An antibody Fv against a Mesorhizobium DUF982 protein

An arginine on a loop between helices marks this site on the DUF982 domain-containing protein of an unclassified Mesorhizobium. The neighbouring helices present further arginines, leucines and histidines.

Target: MQNPKFAPPVTVRASTDGTQTVISDIYQCSSFLLRNWPGKRGPAHRAALQACHDASADKKPVSSVRRAFAVAAREAGILVGQ

Starting Fv: VH: QVQLQESGPGLVKPSETLSLTCTVSGGSVNNFMLLWGWIRQPPGKGLEWIGSIYALGISDYNPSLKSRVTISVDTSKNQFSLKMNSMTAADTAVYYCARGNLEYLSDYPDGNGPPFDYWGQGTLVTVSS VL: QSALTQPPSVSGAPGQRVAISCTGSSANSELGQYVHWYQQLPRTAPKLLIYGNSKRPSGVPDRFSGSQSGTSASLVITGLQPEDEADYFCQSLLPSTRDAVFGTGTKVTVL

This is the structural model for those sequences.
Amino acid sequence: MQNPKFAPPVTVRASTDGTQTVISDIYQCSSFLLRNWPGKRGPAHRAALQACHDASADKKPVSSVRRAFAVAAREAGILVGQ
Amino acid sequence: QVQLQESGPGLVKPSETLSLTCTVSGGSVNNFMLLWGWIRQPPGKGLEWIGSIYALGISDYNPSLKSRVTISVDTSKNQFSLKMNSMTAADTAVYYCARGNLEYLSDYPDGNGPPFDYWGQGTLVTVSS
Amino acid sequence: QSALTQPPSVSGAPGQRVAISCTGSSANSELGQYVHWYQQLPRTAPKLLIYGNSKRPSGVPDRFSGSQSGTSASLVITGLQPEDEADYFCQSLLPSTRDAVFGTGTKVTVL
């Protein structure tokens, strides 16, 4: 299948209302980074976008996207359980 | 120097579909930090955002137009395009393509969209029988 | 569709100060956290003038300045010059819908 999943998914807490969001694939990851990002768009945010772009072009595995996203979520203080 | 140039028909009949293309030179449409937008301006009136698309393929549309608008990217031709169905006289306007750049947001807190830093010259589209 | 509200026109003599307000739509005065401003000279495309409320891109003179306070943003032109005669538009994302929205536009006339 062309839609590989994060293993496991990454859960984040949106700072605006405390609602938890589960990020399970590259599309959900890209959409969150672009549309729903709460706070500064620092170096880890850029690296996560780069990873999404590279994986969409089949240049990187989905596991590298998950890892970059988790780093960005931790930098932003929104990572749940990690 | 990044340059944007709109192309397409200047006259569209009512109920037909508008197709416009924006050709980008001096840069790539396939850049994950960039956003590609369409904005229109009816004669003598203000600017209306139609929609935008990122290189990642994620798009946002003006809710009042969303049902009849599609924006797409063609990386092989270094172009992005607008299709707008069911045109009416109210859709007569100058149509601009523009580039948004996420680099402008790197120093800012959340909740914001990037500015449009480069614009095409605009193309007038008239909807008339 | 809601547009951000701007005065239709402002005017000033050369050397004077003019200010242009940008406020949320009439429905609830909603304005995003950061506002961008564009200058549109007659028969030309808009050009980015101010971004992120108050930052100037390279090449924009420091007589242009921007600010935001609460639900209102402002563009100020000091030392008004004849070449500043143009239309000016603000732009933001609405917090509730995240739609990109332009202001209604303000014509600046230099007397």
């Amino acid at each position: 299948m062309q839609n590989p999943k994060f293993a496991p998914p990454v859960t984040v807490r949106a700072s605006t209302d405390g609602t938890q969001t589960v990020i399970s694939d590259i599309y959900q990851c890209s959409s969150f980074l672009l549309r729903n990002w709460p706070g500064k768009r620092g170096p880890a945010h850029r690296a996560a976008l780069q990873a999404c772009h590279d994986a969409s072009a089949d240049k990187k595995p989905v596991s590298s996207v998950r890892r970059a996203f988790a780093v960005a979520a931790r930098e932003a203080g929104i990572l749940v359980g990690q | 120097q990044v340059q944007l140039q709109e192309s397409g028909p200047g006259l569209v009949k009512p109920s037909e579909t508008l197709s416009l293309t924006c050709t980008v030179s001096g840069g790539s449409v396939n850049n994950f930090m960039l956003l590609w937008g369409w904005i229109r301006q009816p004669p003598g009136k203000g600017l209306e955002w139609i929609g935008s698309i990122y290189a990642l393929g994620i798009s946002d549309y003006n809710p009042s137009l969303k049902s009849r608008v599609t924006i797409s990217v063609d990386t092989s031709k270094n172009q992005f395009s607008l299709k707008m169905n069911s045109m009416t006289a109210a859709d007569t306007a100058v149509y601009y393509c523009a580039r948004g750049n996420l680099e402008y947001l790197s120093d800012y807190p959340d909740g914001n969209g990037p500015p449009f830093d480069y614009w095409g010259q605009g193309t007038l589209v008239t909807v008339s029988s | 569709q809601s547009a951000l509200t701007q005065p239709p026109s402002v005017s000033g003599a050369p050397g004077q100060r003019v200010a242009i307000s940008c406020t949320g739509s009439s429905a609830n005065s909603e304005l995003g956290q950061y506002v961008h401003w564009y200058q549109q000279l007659p028969r030309t495309a808009p050009k980015l003038l101010i971004y992120g409320n108050s930052k100037r891109p390279s090449g924009v003179p420091d007589r242009f300045s921007g600010s935001q306070s609460g639900t209102s943003a402002s563009l100020v032109i000091t030392g008004l010059q004849p070449e500043d005669e143009a239309d000016y538009f603000c732009q933001s994302l609405l917090p509730s819908t995240r739609d990109a929205v332009f202001g209604t536009g303000t014509k600046v006339t230099v007397l």

All structures here are predicted, and every binding outcome comes from scoring their interfaces, not from measurement. Binder residues carry HC or LC for heavy or light chain, numbered sequentially along each; unprefixed residues are the target's. Each mutant is built on and compared with the current lead, initially the starting Fv.

HC F32Y+D60Q+L105Y+P109N alters a phenylalanine lying against R46, L49, Q50 and H53, an aspartate paired with R35, and lesser loop contacts. Predicted binding is weaker. HC Y32 hydrogen-bonds to Q50 but leaves R46, while HC Q60 trades the salt bridge for a hydrogen bond. Either loss could matter.

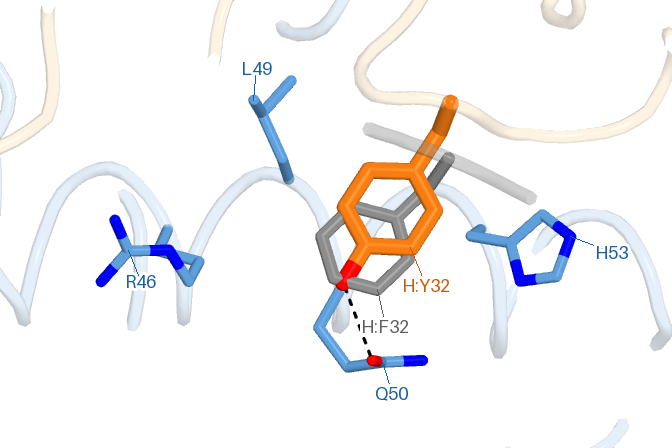
HC F32Y beside R46, L49, Q50 and H53, with the old side chain gray, the new orange and target residues blue. In every panel, a dashed line is a polar contact in that particular model; a bond that most other predictions lack is treated as absent in the text.

HC E103L + LC R98D replaces a glutamate salt-bridged to R46 and an arginine bonded to the R35 backbone. The mutant ranks far worse. Both replacements only graze the target, and losing those polar links probably contributes.

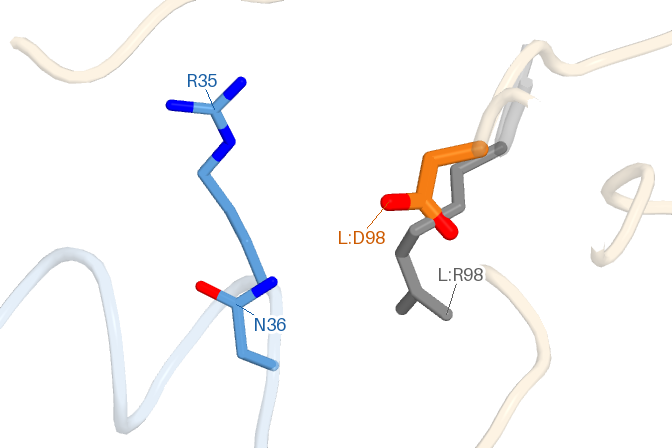
LC R98D near R35 and N36.

HC S106R+D110G changes CDR-H3 residues that merely brush R41 and the stretch from W37 to G39. Predicted affinity is higher, and this becomes the current lead. HC R106 and HC G110 bond backbone to backbone with R41 and P38, respectively, and HC P109 settles against K40. Glycine's flexibility may let the loops draw together.

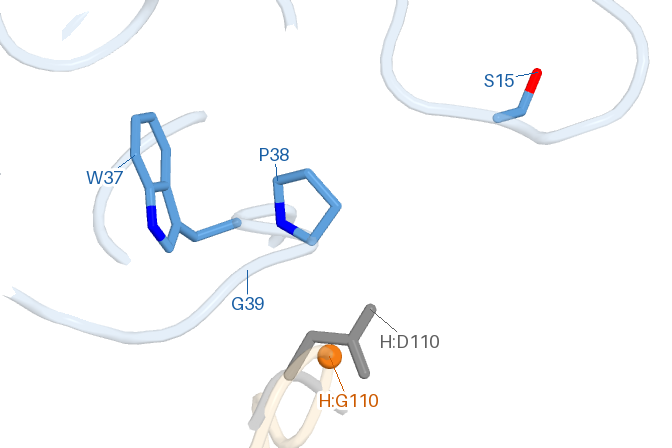
HC D110G near W37, P38 and G39.

HC F32H+Y54L+E103Y+N112L edits the phenylalanine, a tyrosine on L34 and R35, the glutamate on R46, and an asparagine bonded to R41 and the W37 backbone. Predicted binding is far weaker. The complex cannot be modelled reliably, so no particular contact can be blamed.

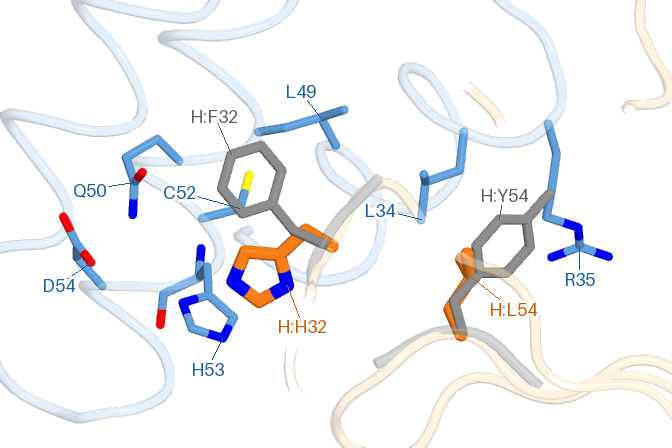
HC F32H+Y54L laid onto the earlier design's pose, near L34, R35, L49 and H53.

HC F32Q+L56F+I58V+N112D revisits that phenylalanine and asparagine, along with a leucine on C52 and H53 and an isoleucine on S30, S31 and R35. It ranks far worse. The CDR-H2 replacements still meet the helices, but HC Q32 loses R46 and H53, and HC D112 loses the asparagine's hydrogen bonds, both plausible costs.

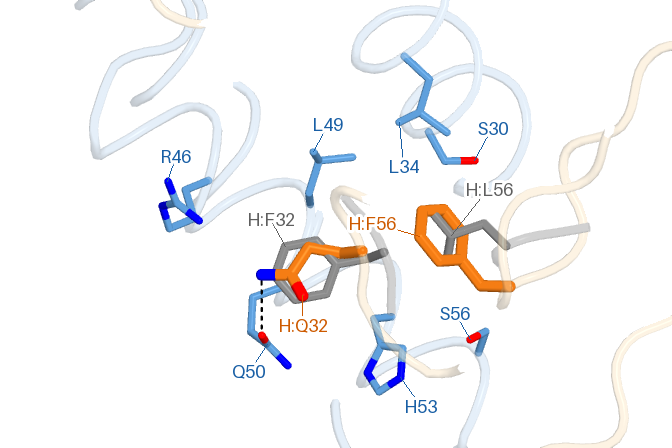
HC F32Q+L56F among S30, L34, L49, Q50 and H53.

HC L105S+P109L + LC R98E changes a leucine skimming R41, a proline on G39 and K40, and an arginine now close to R35. Predicted affinity is much lower. HC S105 bonds to R41, HC L109 keeps only K40, and LC E98 forms no salt bridge with R35. The charge reversal apparently buys nothing, though the contacts hardly explain so large a drop.

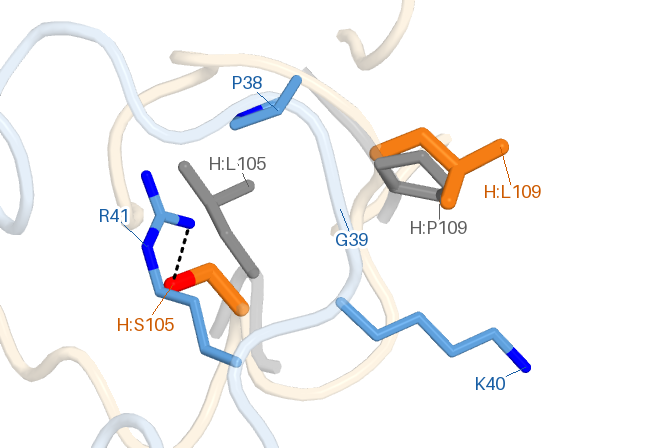
HC L105S+P109L beside P38, G39, K40 and R41.

HC M33L+L105Q+Y108H+N112Q alters marginal contacts with R46, L49 and R41, a tyrosine whose backbone binds R41, and the asparagine bridging W37 and R41. The mutant ranks worse. HC Q112 reaches R41 through its backbone, but bonds to W37 and P38 vanish and HC H108 loses its hold, suggesting looser pairing of the loops.

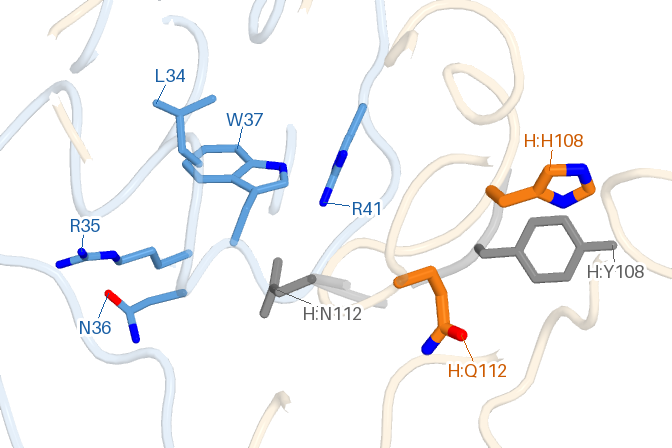
HC Y108H+N112Q near R35, N36, W37 and R41.

HC Y54W+R106S+G111P changes the tyrosine on L34 and R35, plus an arginine and a glycine whose backbones bind R41. Predicted binding is stronger, making this the current lead. The restored HC S106 keeps the backbone bond, which evidently needs no arginine side chain there. HC P111 meets N36, while HC L56 and HC I58 join HC W54 on L34. Better burial of that leucine may contribute.

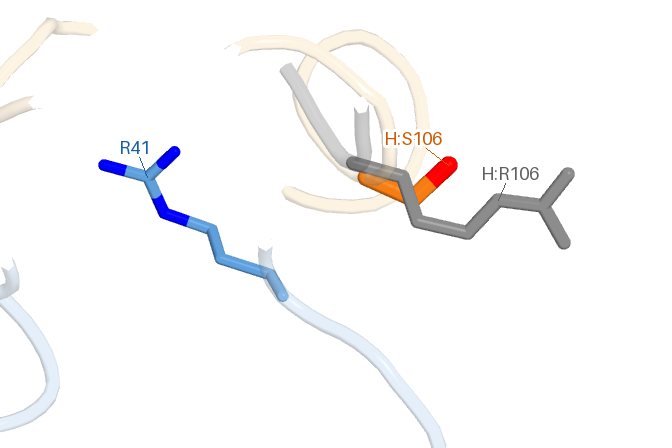
HC R106S beside R41.

HC N101D+Y108S replaces an asparagine without lasting target contact and the tyrosine bonded to R41. Predicted affinity is essentially unchanged, and the current lead stays. HC S108 preserves the backbone bond, so the ring seems dispensable. Elsewhere, a new bond to G39 may offset bonds lost at R41.

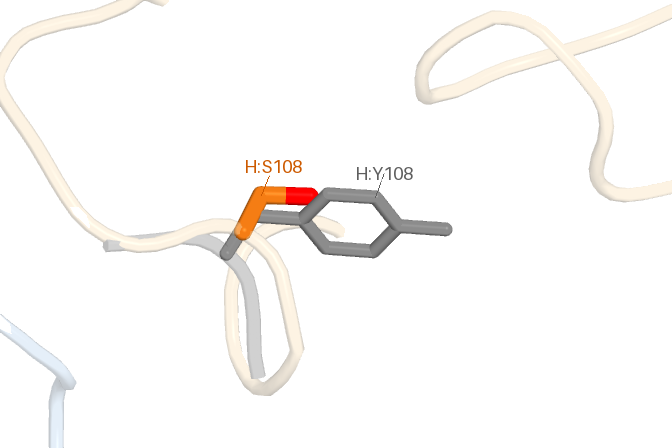
HC Y108S, with no target residue near enough to draw.

HC M33E+L105K+G110V edits a methionine on R46, a leucine on R41 and the glycine bonded to P38 and R41. It ranks worse. HC E33 gains salt bridges to R41 and R46, but HC V110 rests on L34 and R41 without the glycine's bonds, and neighbouring backbone bonds disappear. Disturbed loop pairing may outweigh the added charge attraction.

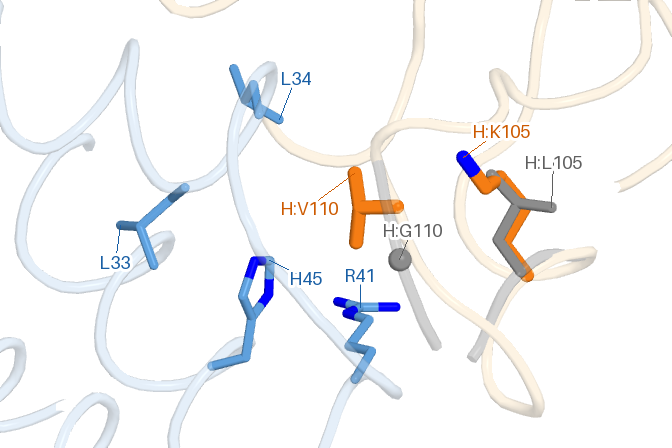
HC L105K+G110V near L34, R41 and H45, with the old binder laid onto the new pose.

HC N31D+A55I+Y108S + LC A100I combines the earlier tyrosine edit with changes at positions lacking steady target contact. This mutant ranks better and becomes the current lead. HC S108 still binds R41, HC I55 just reaches H53, and the others stay clear. The contacts do not explain the gain; indirect support of the binding loops is possible.

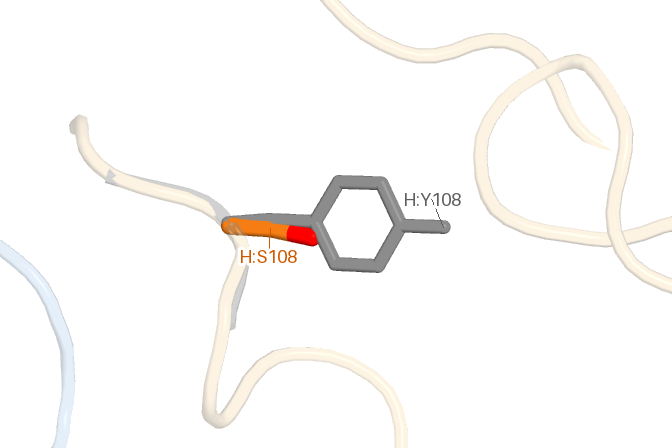
HC Y108S, with the target too distant to be drawn.

HC L56F+S59H+D60I+S106T changes the leucine spanning S30, L34, C52 and H53, the serine and aspartate holding R35, and a serine bonded to R41. Predicted affinity is lower. HC F56 adds L49 and HC T106 keeps its bond, but R35 loses those polar partners, the likeliest cost.

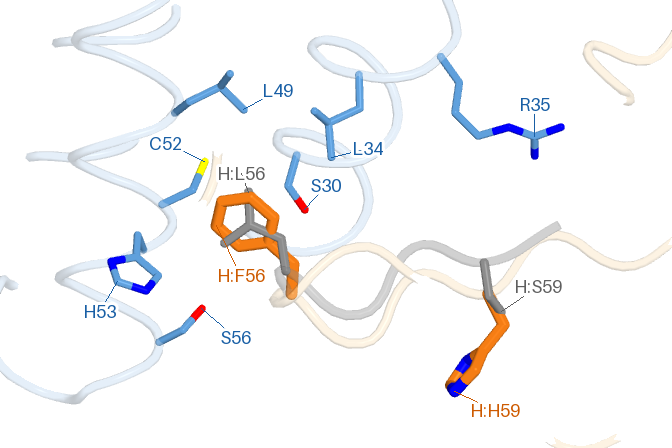
HC L56F+S59H among S30, L34, R35, L49, C52 and H53.

HC L102F+E103K+S106Y+G110L replaces a leucine on R41, the glutamate paired with R46, and residues bonded to the R41 and P38 backbones. Predicted binding is much weaker. HC F102 shifts to L34 and HC Y106 reaches H45 and R46, but the salt bridge and the original backbone bonds are gone. Lysine probably suits this positive surface poorly.

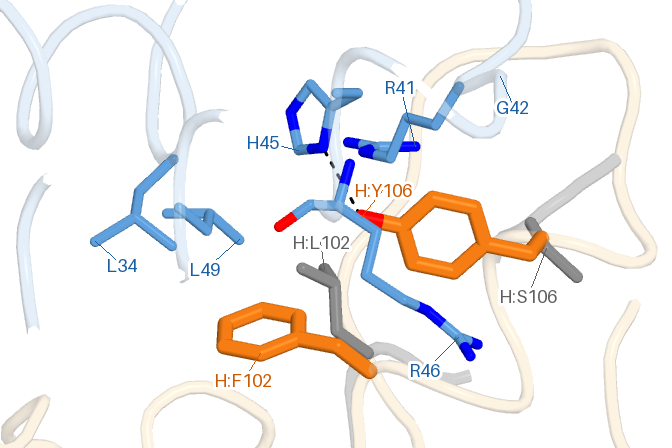
HC L102F+S106Y near L34, R41, H45 and R46.

HC F32S+L102T+L105F+N112R alters the phenylalanine on the helix, leucines against R41, and an asparagine now only grazing R41. It ranks far worse. HC R112 bonds to the G39 backbone but brings positive charge beside R41, and the other replacements make little or no contact. Lost packing is a likely cause.

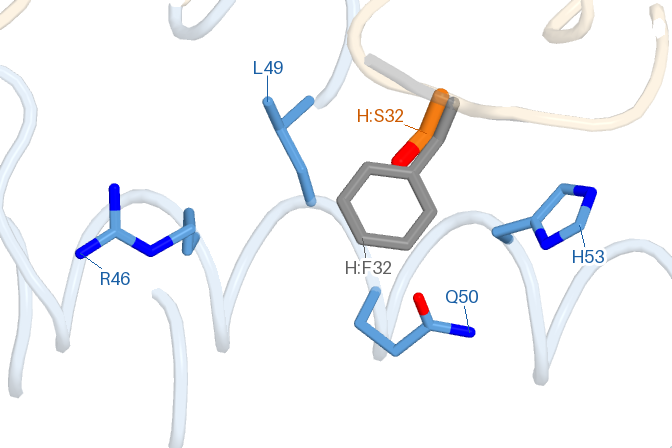
HC F32S facing R46, L49, Q50 and H53.

HC F32L+I58L+S106T+D107N changes the same phenylalanine, the isoleucine lying between Y27 and R35, the serine bonded to R41 and an aspartate brushing K40. Predicted affinity is far lower. The last three positions keep their contacts, but HC L32 misses R46 and HC L56 slips off S30 and L34. Shape may matter beyond hydrophobicity alone.

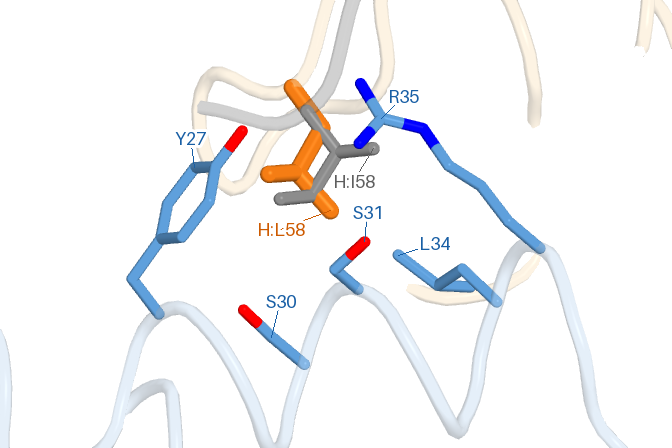
HC I58L against Y27, S30, S31, L34 and R35.

HC L56A+L102P+D107R edits the leucine spanning the helices, a leucine on R41 and the aspartate near K40. The mutant ranks far worse. HC A56 and HC P102 scarcely reach the target, and HC R107 remains peripheral. The shorter side chains probably leave the interface underfilled.

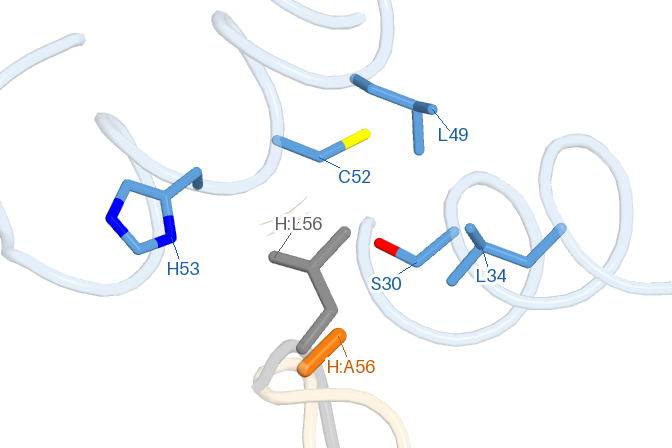
HC L56A among S30, L34, L49, C52 and H53.

HC F32L+M33F+G110D changes the CDR-H1 residues against R46 and the glycine bonded to P38 and R41. Predicted binding is far weaker. HC F33 covers R46 and L49, but HC L32 again misses R46, HC D110 loses the backbone bonds and HC L56 sheds most of its packing. Both helix and loop recognition seem to suffer.

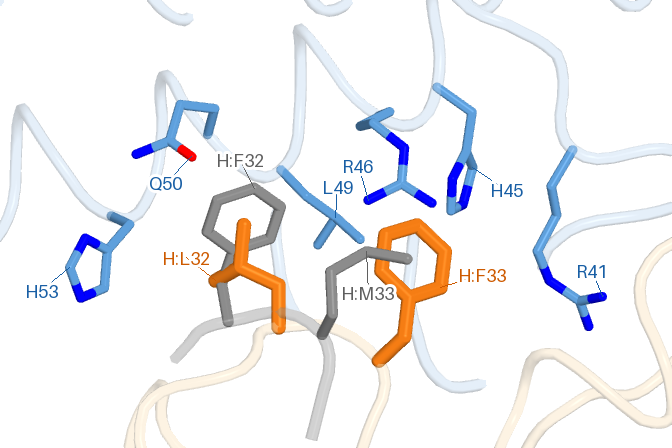
HC F32L+M33F near R46, L49, Q50 and H53.

The best design overall carries HC N31D+Y54W+A55I+Y108S+D110G+G111P + LC A100I. It ranks far better than the starting Fv, and its interface is predicted with confidence.

Final Fv: VH: QVQLQESGPGLVKPSETLSLTCTVSGGSVNDFMLLWGWIRQPPGKGLEWIGSIWILGISDYNPSLKSRVTISVDTSKNQFSLKMNSMTAADTAVYYCARGNLEYLSDSPGPNGPPFDYWGQGTLVTVSS VL: QSALTQPPSVSGAPGQRVAISCTGSSANSELGQYVHWYQQLPRTAPKLLIYGNSKRPSGVPDRFSGSQSGTSASLVITGLQPEDEADYFCQSLLPSTRDIVFGTGTKVTVL

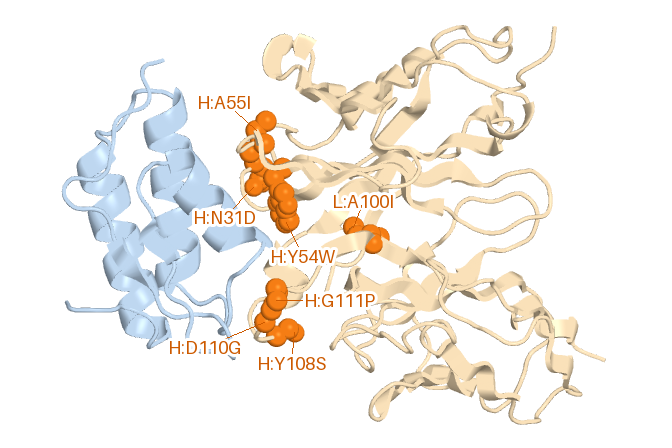
The final complex, target pale blue and binder pale orange, with side chains that differ from the start as orange spheres.

Because the edits came in groups, the preference at each position is an inference. On the helices, the predictions favor closely fitted hydrophobic side chains: HC F32 across R46, L49, Q50 and H53, and HC W54, HC L56 and HC I58 around L34. They also favor acidic partners for the helical arginines, HC D60 for R35 and HC E103 for R46, while keeping LC R98 despite its like charge beside R35.

Along the target loop, they favor backbone hydrogen bonds, with serine sufficient at HC 106 and HC 108 and glycine preferred at HC 110. HC L102 and HC L105 flank R41, and HC P109 and HC P111 add packing. The changes to avoid, on these predictions, are replacing HC F32 or HC N112, shrinking HC L56, removing either salt bridge, making LC 98 acidic, and giving HC 110 a side chain at the expense of the backbone fit.